The target was a DUF4176 domain-containing protein from Listeria grayi, with this sequence: MLTKDALPIGSIVYLKKSLKKIMITGRLIIDSEKEEQVVFDYSGCEYPKGVVDETILAFNQEDITDVRYRGYSDDDEEELIKRMMEWQEEELGLKQQEEASELEL

The starting binder was a 121-residue nanobody: EVQLVESGGGTVQPGGSLRLSCEVSGTTDNIRSVGWDRQAPGKQRELVATIYSKGKITYADSVKGRFAISRDKDKNTVYLEMNNLKPEDTAVYYCDVRQPLSGTGIMMFSWGQGTQVTVSS

In silico complex, binder last:
């Protein structure tokens, strides 16, 4: 899940099972092709090549093994992260309501 | 890593038909899905059709009943049969592949260079 410390776009990282640098290109990636949504924390492409080969990776915080560079951040970035975290909290609250309704004593 | 080559685009009159092909090569194990996207000038890219490795097929509402996606596993090729074409179907059509990386939670998304489809009266 994204937190206040979410990596900005332009951050450079290494991922599990890759020796290539990956540049963060997006956050909160939603795959809605399934009945249930699949959510990834980040999207990224190969650094410094960029989106030349039309290949994008989607991954989570736990897949990051090293942060080489933290990208630019200003008030616009902070506002966007706040809205993404609010969306995540709403989705978590809906799941907890479903689980609580299944548990009774 | 996969390479995707689209073909079969062209110009047709309204009501016409085309068959697009996407040849998938390279590291093709663990493919989750193959599909087609399209992008018209000045518009956002939209999903058109997807076929999953388990055989499920999905379509955008705008193409249901007119388009059919299929797969030839022996040729590593995915087809899009487009029938009763309309001017609003004019776009660049991209093949896409979704492919998990083994032993991780990472998903790789790949697409080709695209093929132009033009429907003009």

The site on the target combined strand residues (L15, D31, F40 and T55 through F59), loop residues (including K16, K17, E33, E35, E54 and N60) and the helical residues E62 and D63. The binder met it mainly through CDR3, its third binding loop. Binder residues M107, F109 and W111 formed backbone hydrogen bonds with target A58, I56 and E54, much as neighboring strands do in a sheet. Numbering runs sequentially along each chain, without an antibody scheme, and swap positions always refer to the binder.

All structures and changes in binding described here were computed, and none was measured. Each design was built on the best sequence so far, called the parent sequence, and compared with it.

The first design swapped G to D at position 105 and I to F at position 106, both in CDR3. Predicted affinity fell sharply, and the complex could not be modelled reliably. Binder I106 had nestled against target L15, L57, F59 and D63, while G105 lay near D63. An aromatic ring may have been too bulky there, and aspartate may have been repelled by the acidic neighbor.

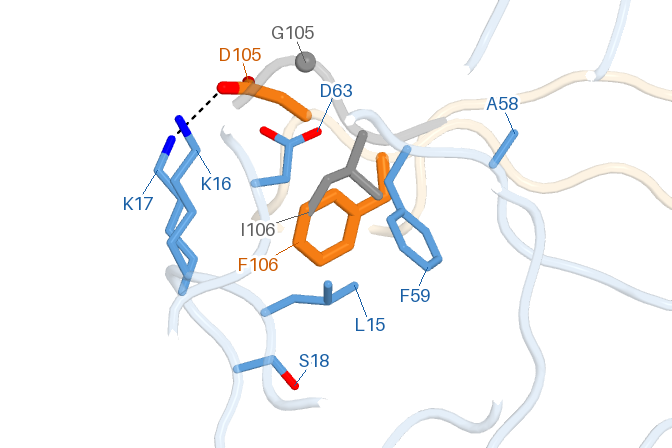
The swaps G to D at position 105 and I to F at position 106 are shown near target L15, F59 and D63, with old side chains gray, new ones orange and target residues blue. Each close-up shows one of several predicted models, with close polar atoms joined by dashes; the text follows the consensus of the predictions, so the two can differ.

Swapping Y to K at position 52, in CDR2, and S to G at position 110, in CDR3, left predicted affinity about the same. The tyrosine had hydrogen-bonded to target E33, and the lysine formed salt bridges with E33 and E36 instead. Position 110 only brushed the target either way. The new charge pairs brought no net benefit, perhaps because exposed charges are already well satisfied by water.

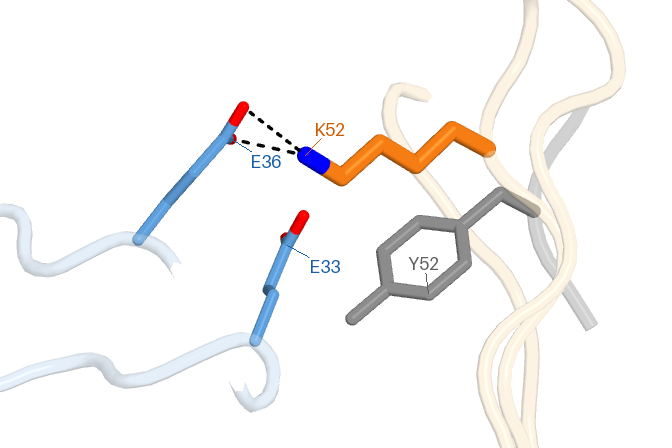
The swap of Y to K at position 52 is shown with target E33 and E36.

With G to R at position 103 and I to V at position 106, predicted affinity dropped steeply, and no dependable binding arrangement emerged. Binder G103 had sat beside target K17, where arginine would bring both bulk and a like charge. Valine, a carbon shorter than isoleucine, may also have filled the patch around target L15 less well.

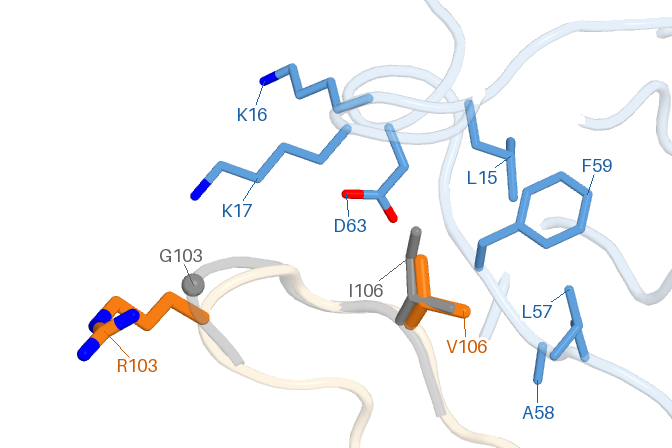
The swaps G to R at position 103 and I to V at position 106 are shown near target L15, K17 and L57.

The next design swapped P to K at position 100 and S to R at position 110, and predicted affinity rose. Binder R110 hydrogen-bonded to target T55, which serine had only grazed, while position 100 made no lasting contact before or after. Binder I106 and W111 lost some packing, against target F59 and E54 respectively. The new bond and added positive charge near an acidic surface were plausible reasons for the gain. Both swaps entered the parent sequence.

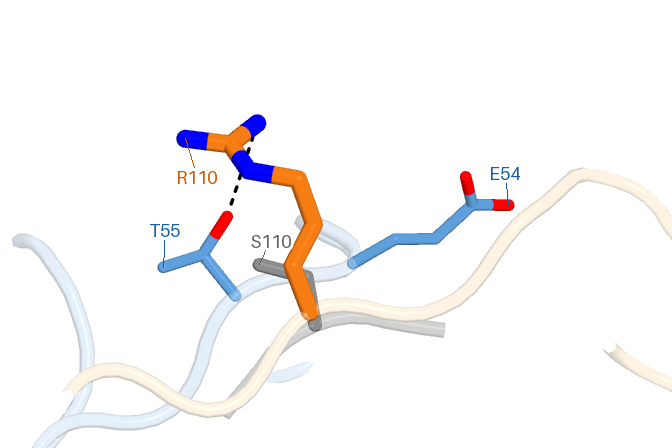
The swap of S to R at position 110 is shown with target E54 and T55.

Swapping G to T at position 105 and F to Y at position 109 raised predicted affinity. Where glycine had offered little, binder T105 hydrogen-bonded to target N60 and D63 and rested against E62. Binder Y109 kept the backbone bond and packing with target I56, and traded contact with A58 for packing and a hydrogen bond with D31. Each swap added a hydroxyl within reach of an acidic group, so either could have helped. Both were carried forward.

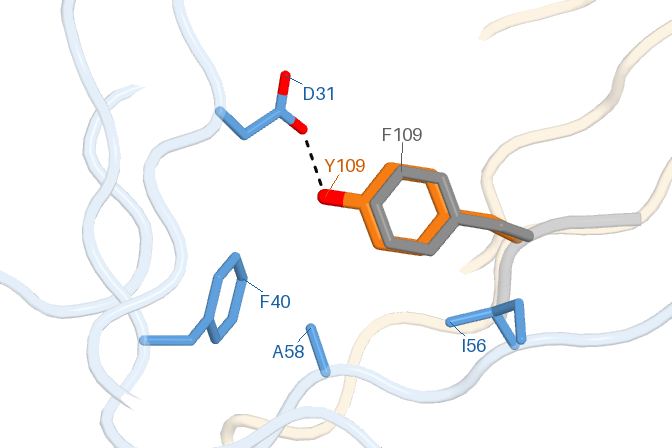
The swap of F to Y at position 109 is shown with target D31, F40, I56 and A58.

After swaps of Y to R at position 52 and T to N at position 104, predicted affinity fell. The arginine formed salt bridges with target E33 and E36, but the asparagine lost the threonine's packing against target K16 and K17. Next door, binder T105 let go of target N60 and E62. Since lysine had made the same bridges in a neutral design, position 104 was the likelier source of the loss.

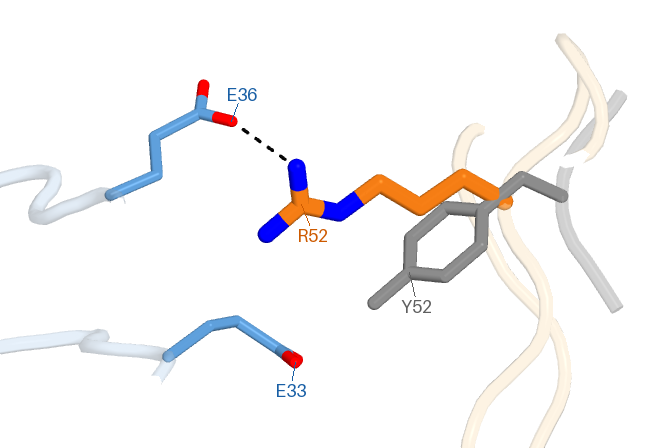
The swap of Y to R at position 52 is shown with target E33 and E36.

A design with Y to I at position 59, in CDR2, and T to I at position 104 showed a large fall in predicted affinity. Binder position 59 had no stable contact with either residue. Binder I104 still lay against target K17 but left K16, and T105 lost its bond to target N60 and its backbone bond to D63. The larger side chain may have displaced this part of the loop.

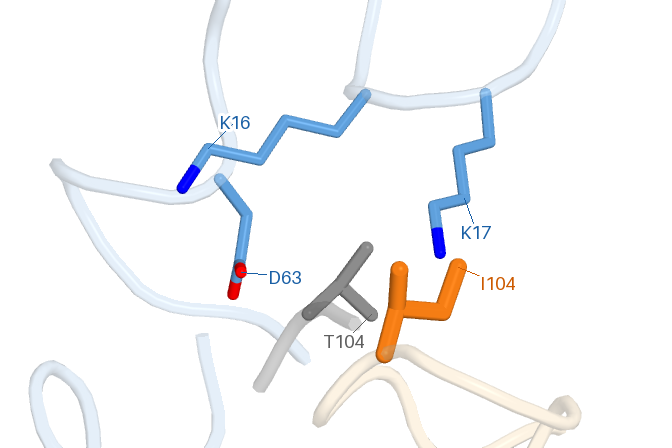
The swap of T to I at position 104 is shown with target K16, K17 and D63.

Predicted affinity declined with R to H at position 98 and M to L at position 107. Binder R98 had formed salt bridges with target D31 and E33, whereas the shorter, mostly uncharged histidine engaged only E33. Binder Y109 also lost its bond to target D31, although binder R32 gained a bridge there. The leucine preserved methionine's contacts with target F40 and A58, so the visible damage centered on position 98.

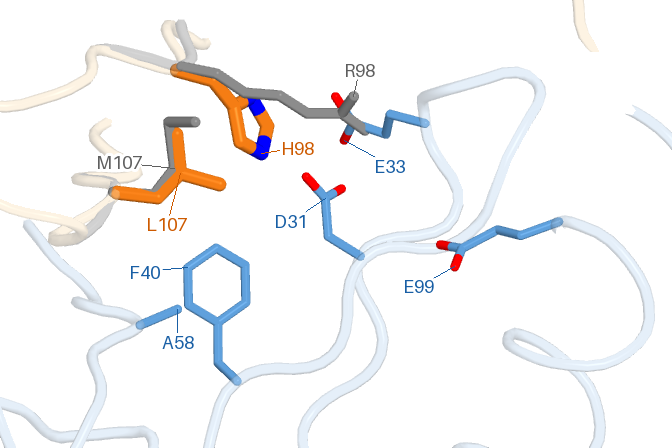
The swaps R to H at position 98 and M to L at position 107 are shown near target D31, E33, F40 and A58.

The swaps Y to N at position 52 and M to Y at position 108 made little difference to predicted affinity. The asparagine hardly reached target E33, and the new tyrosine kept contact with target L57 while giving up T55. Neither the ring at binder position 52 nor the methionine at 108 appeared essential.

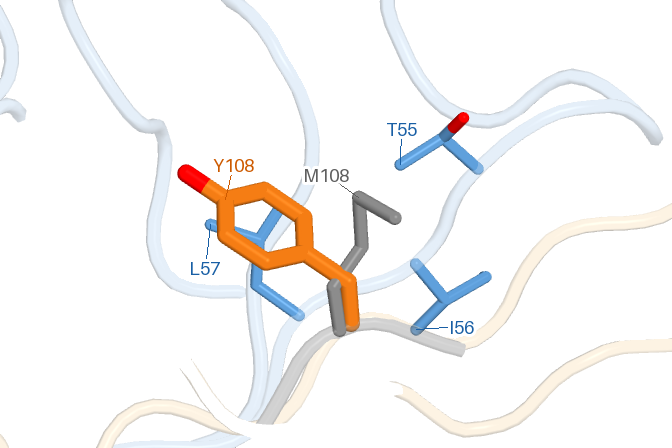
The swap of M to Y at position 108 is shown with target T55, I56 and L57.

In CDR2, swapping Y to F at position 52 and K to R at position 56 left predicted affinity essentially level. Phenylalanine leaned on target E33 as tyrosine had, and the arginine came only into glancing contact with target E35. Binder R32 and R98 lost their bridges to target E33 without a net penalty, suggesting that this edge of the interface was forgiving.

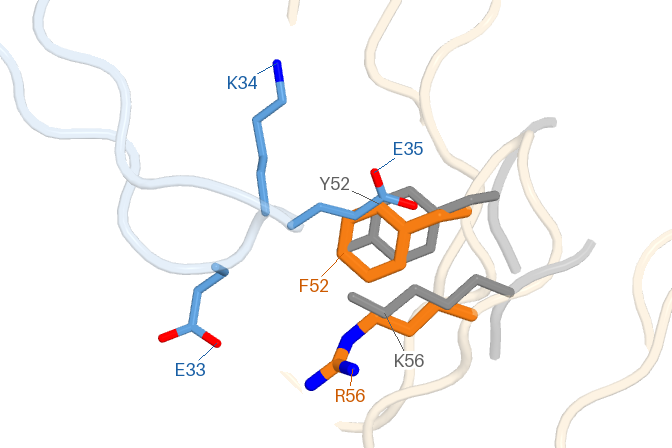
The swaps Y to F at position 52 and K to R at position 56 are shown with target E33, K34 and E35.

Swapping T to Y at position 104 and T to G at position 105 sent predicted affinity far down. The tyrosine did not settle against target K16 and K17, and the glycine gave up the hydrogen bonds to target N60 and D63. The binder's neighboring threonines had apparently held this part of the loop in place, and the design removed both.

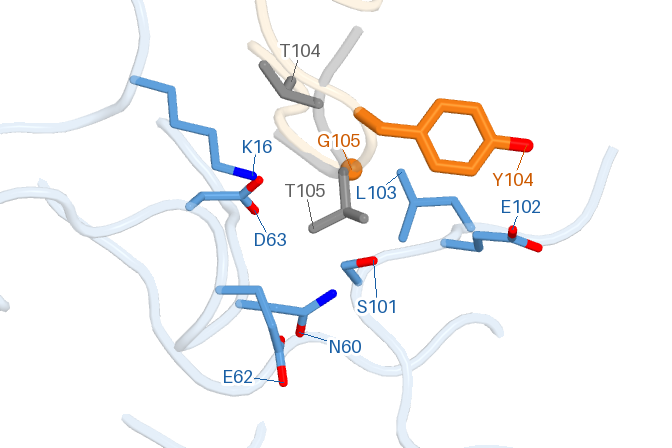
The swaps T to Y at position 104 and T to G at position 105 are shown near target K16, N60, E62 and D63.

With T to E at position 105 and Y to L at position 109, predicted affinity decreased. Glutamate lost the bonds to target N60 and D63 and put a negative charge near acidic residues. Leucine kept the backbone bond to target I56 but lost the ring's packing and the hydrogen bond to D31. Backbone pairing alone did not seem to make up for these side-chain contacts.

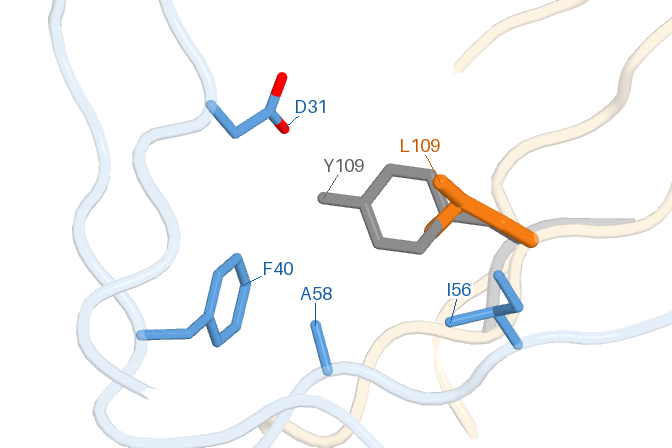
The swap of Y to L at position 109 is shown with target D31, F40, I56 and A58.

Next came L to I at position 101 and M to V at position 108, for which predicted affinity went up. Binder I101 lay against target K17, which leucine had not steadily reached, and V108 kept contact with target L57 while losing T55. Both new side chains branch close to the backbone, which favors an extended chain and may have stiffened CDR3 in a useful shape. This design became the parent sequence.

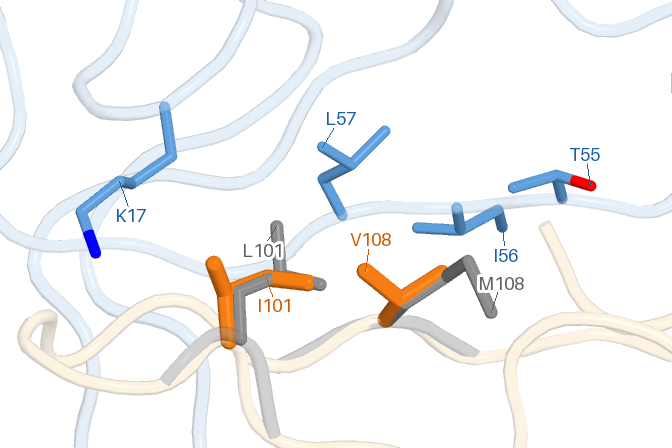
The swaps L to I at position 101 and M to V at position 108 are shown with target K17, T55, I56 and L57.

Swapping T to V at position 104 and Y to K at position 109 lowered predicted affinity greatly, and the binder shifted on the target. Valine, similar in shape to threonine, still touched target K16 and K17. Lysine retained only the backbone bond to target I56 and formed no salt bridge with D31. Losing the aromatic ring was the more evident problem, though the missing hydroxyl at binder position 104 may also have mattered.

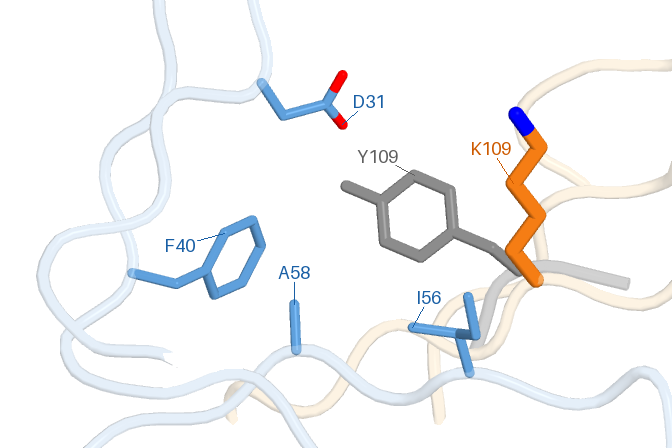
The swap of Y to K at position 109 is shown with target D31, F40, I56 and A58.

The design with K to S at position 56 and R to Y at position 98 suffered a steep fall in predicted affinity and yielded no trustworthy complex. In the parent sequence, binder K56 paired with target E35, and R98 with target D31 and E33. Removing both positive charges probably left this acidic patch poorly matched.

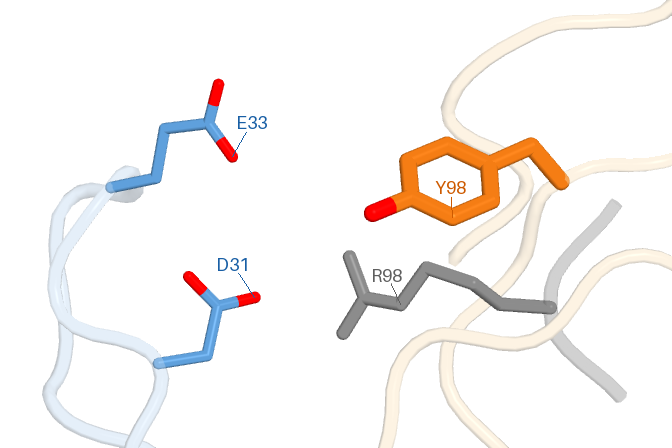
The swap of R to Y at position 98 is shown with target D31 and E33.

Swaps of S to L at position 102 and R to K at position 110 held predicted affinity about steady. Binder position 102 bonded to target K17 through its backbone, which leucine could supply as well as serine. Lysine hydrogen-bonded to target T55 as arginine had, consistent with either long, basic side chain serving there.

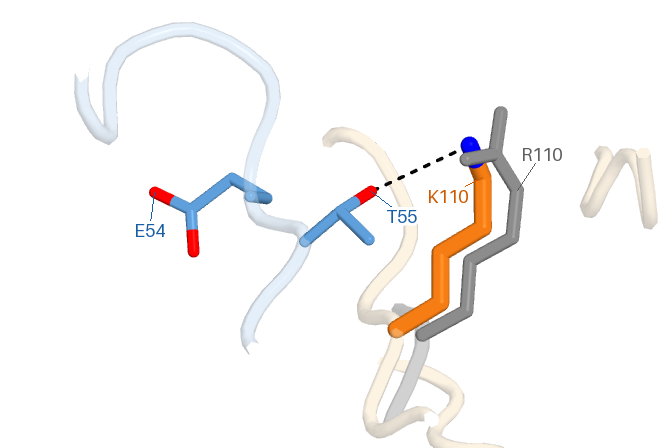
The swap of R to K at position 110 is shown with target E54 and T55.

When R to Y at position 98 was combined with G to K at position 103, predicted affinity plunged, and the binder could not be placed with confidence. Tyrosine could not reproduce the salt bridges to target D31 and E33, and lysine put a positive charge beside target K17. Both positions had featured in earlier large losses, but always alongside another swap, so their shares remained unclear.

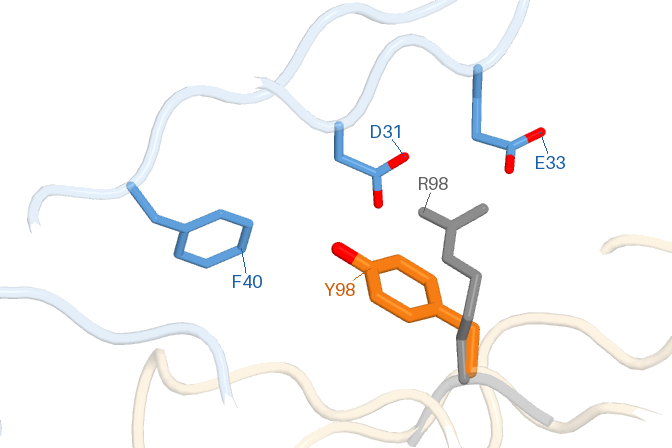
The swap of R to Y at position 98 is shown with target D31, E33 and F40, with the variant laid onto the parent's pose.

Swapping I to T at position 101 and T to I at position 104 caused a large drop in predicted affinity, with no reliable model of the complex. Binder I101 had rested against target K17, and T104 against K16 and K17. Lysine offers a hydrocarbon stem for such packing, and a smaller polar residue at 101 together with a bulkier one at 104 may have spoiled the fit.

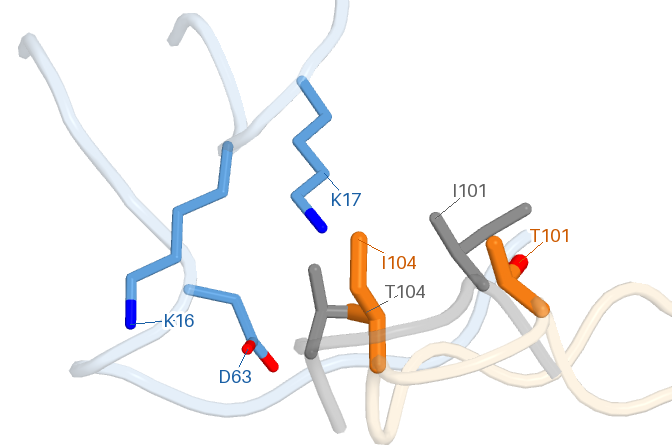
The swaps I to T at position 101 and T to I at position 104 are shown with target K16, K17 and D63.

With I to L at position 101 and M to L at position 107, predicted affinity fell. Returning to leucine at 101 removed the contact with target K17, while binder L107 kept the contacts with target F40 and A58. This supported a role for binder I101, although leucine at 107 had appeared in another losing design and could have carried a cost the contacts did not show.

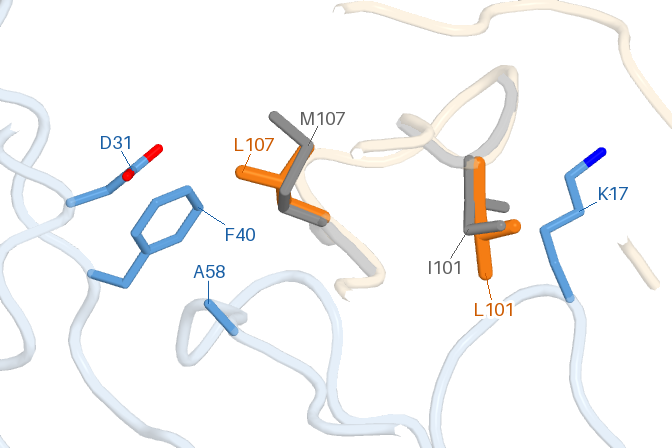
The swaps I to L at position 101 and M to L at position 107 are shown with target K17, D31, F40 and A58.

The best design overall was therefore the one that introduced I101 and V108 into the binder, on top of K100, T105, Y109 and R110. Its predicted affinity was far above that of the start, and its modelled interface was moderately confident.

Its sequence was: EVQLVESGGGTVQPGGSLRLSCEVSGTTDNIRSVGWDRQAPGKQRELVATIYSKGKITYADSVKGRFAISRDKDKNTVYLEMNNLKPEDTAVYYCDVRQKISGTTIMVYRWGQGTQVTVSS

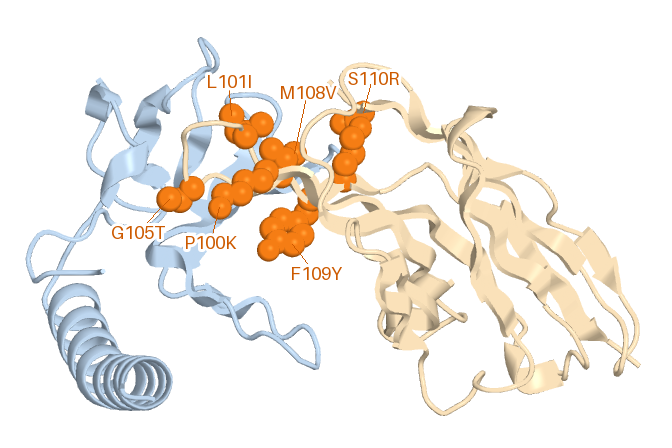
The whole final complex is shown with the target pale blue, the binder pale orange and the side chains that differ from the start as orange spheres.

Because swaps came in pairs, preferences at single positions remained inferences. The predictions favored a binder whose CDR3 ran along the target's strand, with backbone bonds from binder positions 107, 109 and 111 to target A58, I56 and E54. Along that stretch they favored hydrophobic side chains: isoleucine at 106 against target L15, methionine at 107 against F40, valine at 108 against L57 and tryptophan at 111 against I56. Tyrosine at 109 supplied both a ring for target I56 and a hydroxyl for D31.

Around this core, the predictions favored arginine at binder position 98 for target D31 and E33, and arginine or lysine at 110 for T55. Isoleucine at 101 and threonine at 104 suited the target's K16 and K17 loop, and threonine at 105 suited N60 and D63. Binder positions 52 and 102 looked tolerant, and extra salt bridges from 52 brought no evident gain. The changes to avoid, as far as the predictions went, were replacing R98, T104 or I106, putting a large basic residue at 103 or an acid at 105, and removing the aromatic ring at 109.